Nanobody substitutions against an Agrococcus Rieske subunit

This site asks a binder to cover nonpolar side chains while accommodating the acidic and basic groups around them, on a surface of strands and loops. The target is the Rieske iron-sulfur subunit of the Agrococcus cytochrome bc1 complex. All structures, and all judgments of whether binding rises, falls or holds, are computed rather than measured.

Target sequence: MSSNASGPQLTRRAAIGACLAGGAMTLSACAGGDDFVELEPGTGGTATFEIDDISVGSGGFLQIDKNAVIVTRPAEDEFHAFSGVCTHQGCTVRMRESVIHCPCHNSEFDVTTGDVLAGPAPTALKEFTIEVSGSTATITM

Starting nanobody: QVQLQESGGGLVQAGGSLRLSCAASGSVSSLNDVTWYRQAPGKQREWVATMFGKYYRNYASSVEGRFTLSRDNAKNTVYLQMNSLKPEDTAVYYCNLYYDDENYWGQGTQVTVSS

Modelled complex:
Amino acid sequence: MSSNASGPQLTRRAAIGACLAGGAMTLSACAGGDDFVELEPGTGGTATFEIDDISVGSGGFLQIDKNAVIVTRPAEDEFHAFSGVCTHQGCTVRMRESVIHCPCHNSEFDVTTGDVLAGPAPTALKEFTIEVSGSTATITM
Amino acid sequence: QVQLQESGGGLVQAGGSLRLSCAASGSVSSLNDVTWYRQAPGKQREWVATMFGKYYRNYASSVEGRFTLSRDNAKNTVYLQMNSLKPEDTAVYYCNLYYDDENYWGQGTQVTVSS
């Protein structure tokens, strides 16, 4: 029984993609896992990012032309982009567990719709277009 | 265990400057999500400024242009430089670190701006 295959050669990107972002971070980043990440900023009303930079059930934050934007990935092929500015008093929101959370007064927003789940924020987060093509996603404000 | 300590508050005349420090100690590897708040007597705590990651810095409209965030990673410290201080800036200032799904708060530092 000759082993012509050395076994499936998994690309380490798929298995450790969340852990490899420049070599030095692989040792500690894997332990912390699934946190809300900072993505590269955009200009001209758009930004792009690699979809594997965001884990399923998590999210990312970026600026487009200095405007705060939050991205959520509630499922493998599901991405949403919203304003990262809380509608109560303008604090910056974060993804926390399964909601978008504003830490200033604990407003919460839905990760799929941006709708208010808990006040005092009075209105939903503005939603932006996000489009996936291959391994990248593009946000248009 | 993560602990935060604010310092740098004090009494200053209107138009003066102060630099607040928020020093983190314990099991913390980065100061990636730090927010400053303040609370004046008889008022609710209000947001002042947020630093997130490498690029994001945002400020409440009442302080924009006068307050500046910075960070010294070697010292595990975030700074709030407060210029052109007004009596309305009088408050206890708190820093908050969001780290590993937890919020950590300092004890606060008093800033008093006299006219």
């Amino acid at each position: 029984m000759s082993s012509n295959a050395s076994g499936p050669q998994l690309t380490r990107r798929a298995a450790i993609g969340a852990c490899l972002a420049g070599g030095a971070m692989t040792l500690s980043a894997c332990a912390g896992g699934d946190d809300f990440v900072e993505l590269e900023p955009g200009t001209g009303g758009t930004a792009t990012f690699e979809i594997d930079d965001i884990s399923v059930g998590s999210g990312g934050f970026l600026q487009i032309d200095k405007n705060a934007v939050i991205v959520t990935r509630p499922a493998e092929d599901e991405f949403h982009a919203f304003s990262g500015v809380c509608t109560h008093q303008g604090c910056t929101v974060r993804m926390r567990e399964s909601v978008i959370h504003c830490p200033c007064h604990n407003s919460e927003f839905d990760v799929t719709t941006g709708d208010v789940l808990a006040g005092p924020a009075p209105t939903a987060l503005k939603e932006f277009t996000i489009e996936v093509s291959g391994s990248t996603a593009t946000i248009t404000m | 265990q993560v602990q935060l300590q604010e310092s740098g508050g004090g009494l200053v005349q209107a138009g003066g400057s102060l630099r607040l420090s928020c020093a983190a100690s314990g099991s913390v590897s980065s100061l990636n999500d730090v927010t400053w708040y303040r609370q004046a007597p008889g008022k609710q705590r209000e947001w002042v400024a947020t630093m997130f990651g490498k690029y994001y810095r945002n400020y409440a409209s009442s302080v924009e242009g006068r307050f500046t965030l910075s960070r010294d990673n070697a010292k595990n410290t975030v700074y709030l430089q407060m210029n052109s201080l007004k009596p309305e800036d009088t408050a206890v200032y708190y820093c908050n670190l969001y780290y590993d799904d937890e919020n950590y708060w300092g004890q606060g530092t008093q800033v008093t701006v006299s006219s």

Numbering is sequential along each chain and follows no antibody scheme. Each variant is built from the template, the best design so far, and compared with it.

1. Y98→Q, in the binder's CDR3, leaves predicted binding about the same. Tyrosine rests against target R96, whereas glutamine only grazes target R94, R96 and P103. The ring seems to contribute little here, and the starting design remains the template.

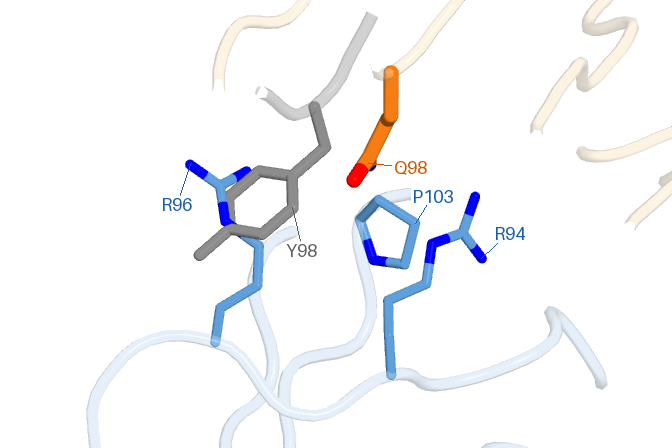
Y98→Q near target R94, R96 and P103, with the old side chain gray, the new one orange and target residues blue. Here and below, any dashes link polar atoms that lie close in one sampled model; the text counts only contacts that most of the models share.

2. Y55→I, in CDR2, is neutral in the calculation and is not kept. Isoleucine retains the backbone hydrogen bond and packing with target E38, but loses tyrosine's contact with target P41 and hydrogen bond to E40. The pose shifts and binder F52 reaches target T92 and R94, which may compensate.

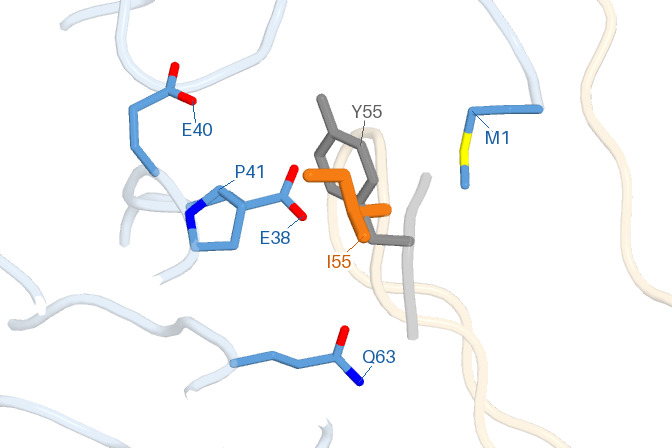
Y55→I beside target E38, E40 and P41.

3. N103→W, in CDR3, makes no appreciable difference to predicted binding. Asparagine scarcely reaches target R96, while tryptophan lies against target R96, H101 and P103. The added contact brings no evident benefit, so the template stands.

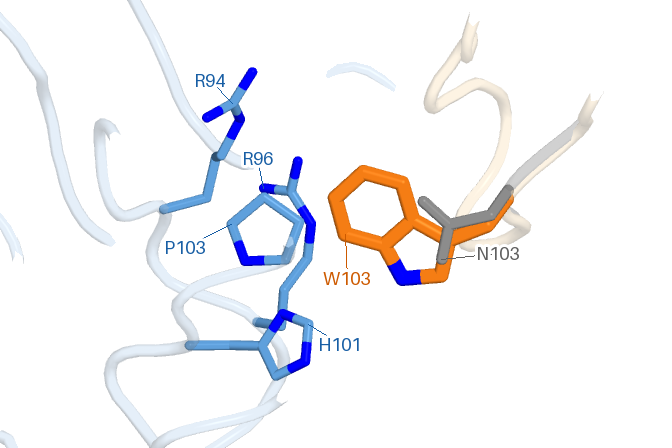
N103→W with target R96, H101 and P103.

4. The variant combining N32→R in CDR1 with Y56→F in CDR2 is predicted to bind more tightly and becomes the template. Position 32, previously without a steady partner, now hydrogen-bonds to the backbone of target F36. Phenylalanine gives up the hydrogen bond to target T92, keeps the packing against target F61, Q63, A68 and T92, and moves its backbone bond from target Q63 to E38. Binder R57 takes over the backbone bond to Q63. Either substitution, or both, could account for the gain.

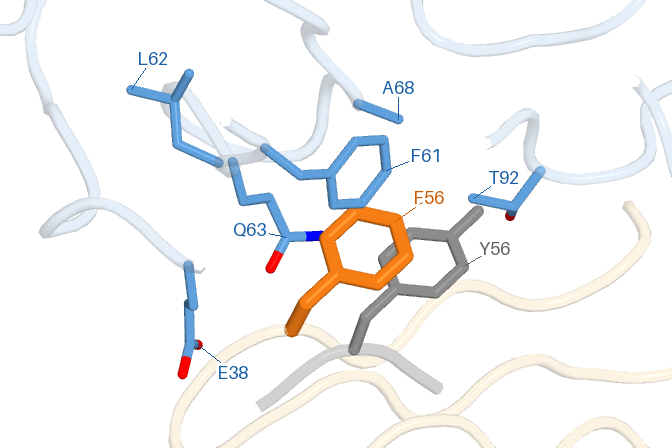
Y56→F among target E38, F61, Q63, A68 and T92.

5. N58→Q, in CDR2, is favored by the calculation and carried forward. Asparagine only brushes target K66, A68 and T92. Glutamine hydrogen-bonds to target Q63 and the K66 backbone, and sits against A68. Its extra methylene probably brings the amide within reach of these partners.

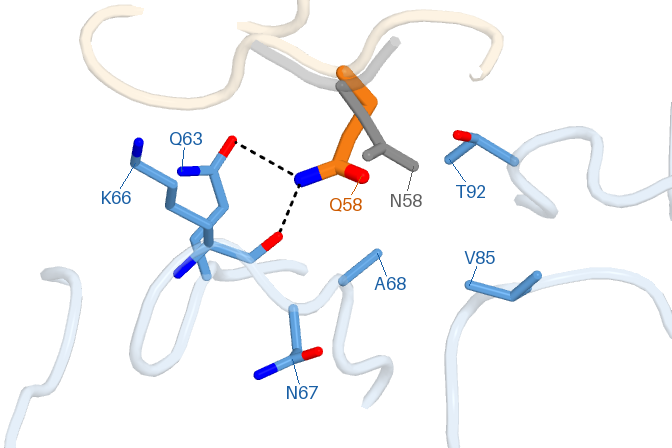
N58→Q near target Q63, K66, A68 and T92.

6. With F52→Y in CDR2, the nanobody is predicted to bind more weakly. The ring still meets target F36, E38 and F61 and adds a hydrogen bond to the F36 backbone, but leaves V37. Binder Q58 also loses its bond to target Q63. Stripping water from the hydroxyl may cost more than the new bond returns.

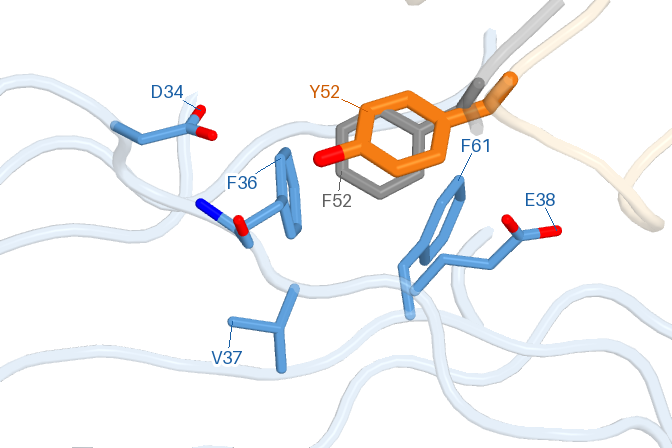
F52→Y beside target F36, V37, E38 and F61.

7. Y55→R is strongly disfavored by the calculation. Arginine keeps the backbone bond to target E38 and the contact with P41, and forms a salt bridge with E40. However, tyrosine's packing along both glutamates disappears, as does the bond from binder Q58 to target Q63. Charge pairing appears to be a poor replacement for nonpolar bulk here.

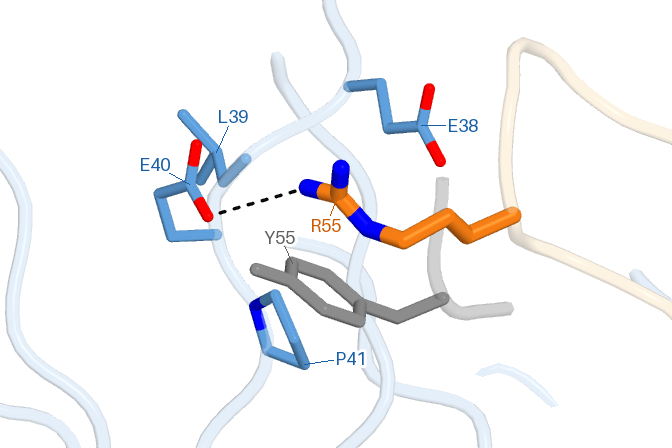
Y55→R with target E38, E40 and P41.

8. The F52→P variant is predicted to bind more weakly. Proline contacts target F61 and R94 but leaves F36, V37 and E38. Although hydrogen bonds form elsewhere, those from binder R32 to target F36 and binder R57 to target Q63 are lost. Proline's constrained backbone may distort CDR2.

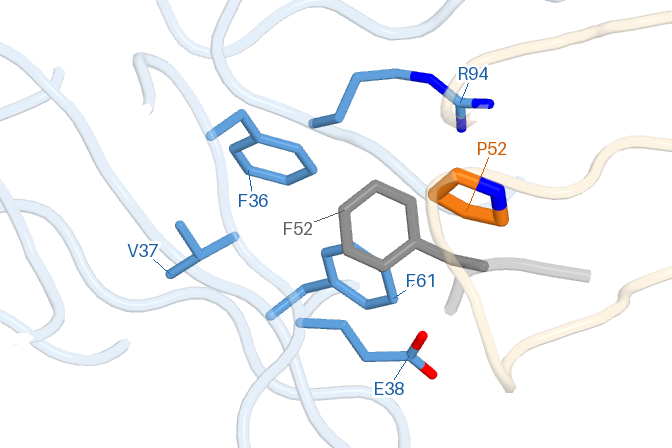
F52→P near target F36, V37, E38, F61 and R94.

9. D101→W, in CDR3, leaves computed binding essentially unchanged and is not adopted. Aspartate has no lasting contact, whereas tryptophan leans on target R96 and E97. Binder Q58 loses its bond to target Q63, so the effects may cancel, or both may be small.

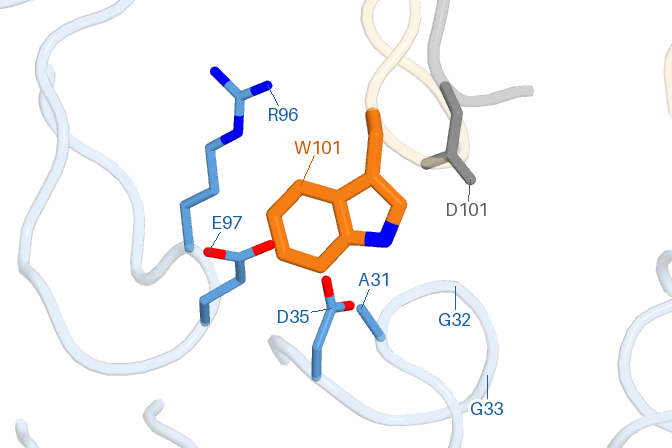
D101→W near target D35, R96 and E97.

10. F56→R is disfavored by the calculation. Phenylalanine fits among target F61, L62, Q63, A68 and T92. Arginine hydrogen-bonds to T92 but keeps only the F61 packing and loses the backbone bond to target E38. The pose shifts, and binder F52 leaves target V37 and E38. A charged group seems ill suited to this largely nonpolar patch.

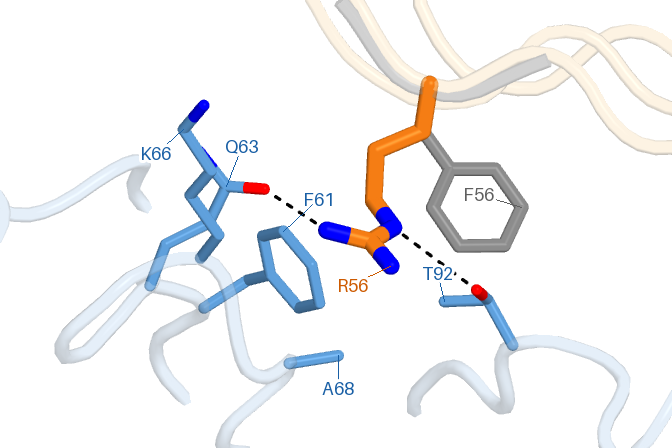
F56→R among target F61, Q63, A68 and T92, with the old binder laid onto the new pose.

11. With Y55→N, the design is predicted to bind much more weakly. Only the backbone bond to target E38 survives, without the packing against E38, E40 and P41 or the hydrogen bond to E40. Binder F52 and Q58 lose contacts too. Since isoleucine is tolerated on an earlier template, the likely requirement is a sizeable hydrophobic side chain.

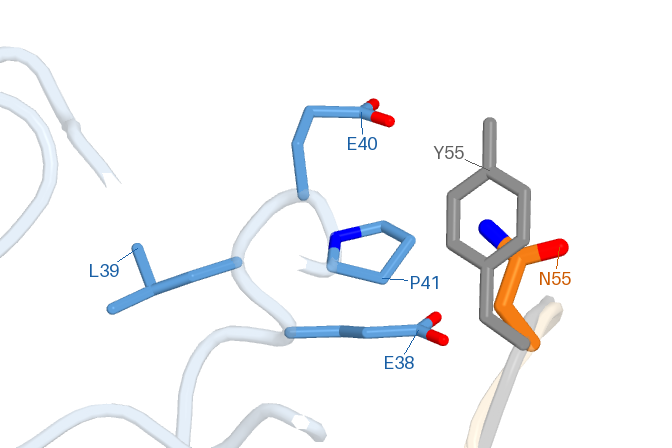
Y55→N alongside target E38, E40 and P41.

12. The F52→L variant is predicted to bind much more tightly and becomes the template. Leucine gives up target F36, V37 and E38, keeps F61 and gains R94, while binder R32 now also lies against target F61. A smaller, branched side chain may let its neighbors settle more closely. Proline touches the same target residues, so those partners alone do not explain the gain.

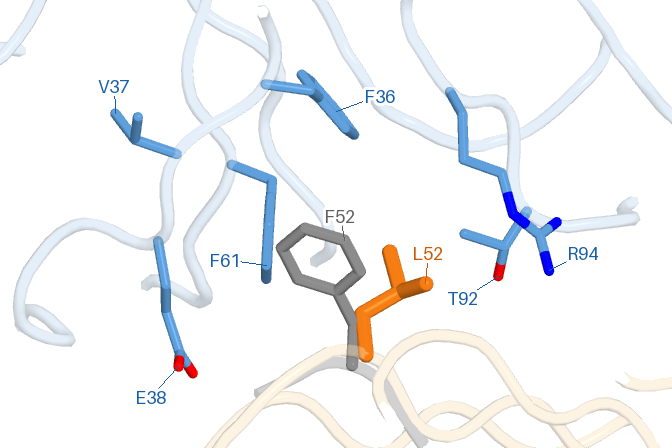
F52→L with target F36, V37, E38, F61 and R94.

13. F56→L is neither favored nor disfavored by the calculation, and the template keeps phenylalanine. Leucine holds target F61 and A68 but loses L62, Q63, T92 and the backbone bond to E38. Nonpolar cover over F61 and A68 may be most of what this position needs.

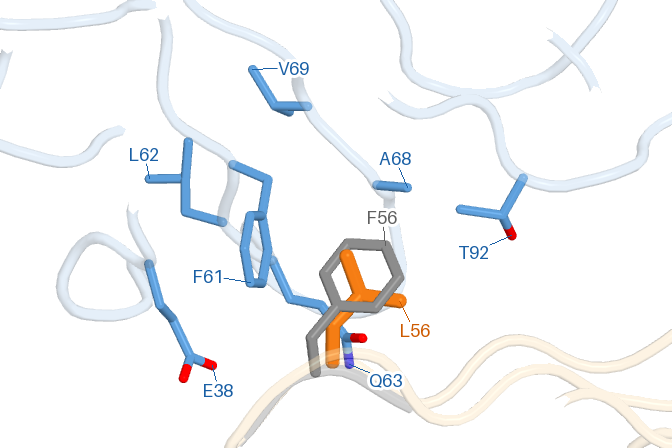
F56→L among target F61, L62, Q63, A68 and T92.

14. L52→V gives a variant predicted to bind far more weakly. Valine touches target F61 but no longer R94. Binder D33 loses its salt bridge to target R96, and binder T50 and Y98 part from target T92 and R96, respectively. Renewed contact between binder Y55 and target E40 does not compensate. Valine is shorter and branches nearer the backbone, so it probably cannot fill the space as leucine does.

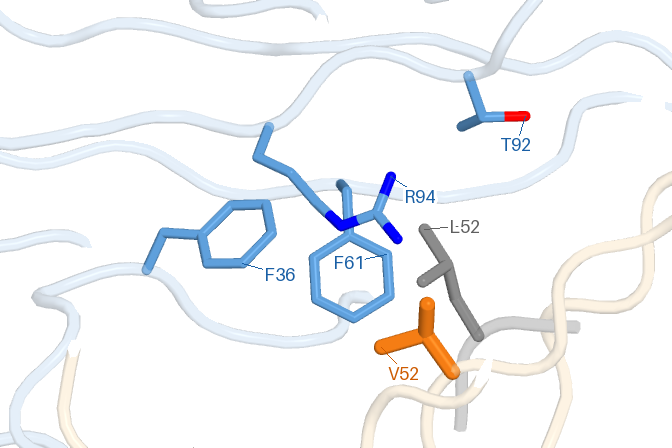
L52→V near target F36, F61, T92 and R94.

15. T35→R, in CDR1, is heavily disfavored by the calculation. Threonine hydrogen-bonds to target R94, whereas arginine places a positive charge beside it. CDR3 gains contacts, but binder D33 loses its salt bridge to target R96, and framework Y37 and W47 lose target C104 and G90, respectively. Repulsion and crowding are both plausible causes.

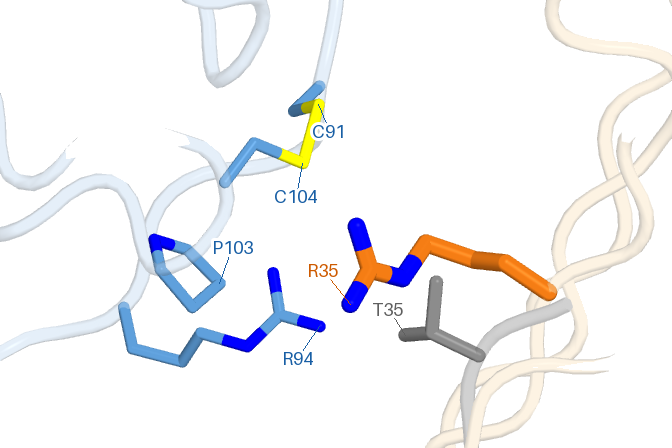
T35→R with target C91, R94, P103 and C104.

The best design overall is variant 12, which carries N32→R, F52→L, Y56→F and N58→Q. It is predicted to bind much more tightly than the starting nanobody, and its interface is modelled with confidence.

Final sequence: QVQLQESGGGLVQAGGSLRLSCAASGSVSSLRDVTWYRQAPGKQREWVATMLGKYFRQYASSVEGRFTLSRDNAKNTVYLQMNSLKPEDTAVYYCNLYYDDENYWGQGTQVTVSS

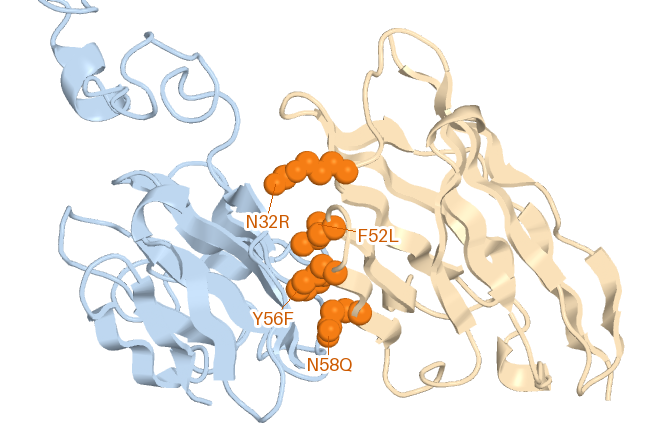
The final complex, with the target pale blue, the binder pale orange and side chains that differ from the start as orange spheres.

The predictions favor an interface centered on CDR2, with backbone hydrogen bonds from binder residues 54 to 56 to target E38 and from binder R57 to target Q63. Position 52 does best with leucine against target F61 and R94. Position 55 suits tyrosine or a similarly hydrophobic side chain beside target E38, and position 56 suits phenylalanine or leucine over target F61 and A68. Glutamine is preferred at 58, where it reaches target Q63 and the K66 backbone.

Around this core, binder D33 pairs with target R94 and R96, binder T35 hydrogen-bonds to target R94, and framework Y37 and W47 cover target C104. Binder R32 engages target F36 and F61, though its separate contribution is untested.

The calculations disfavor arginine at binder positions 35, 55 and 56, asparagine at 55, and tyrosine, proline or valine at 52. Tryptophan at CDR3 position 101 or 103 adds contact without improving predicted binding.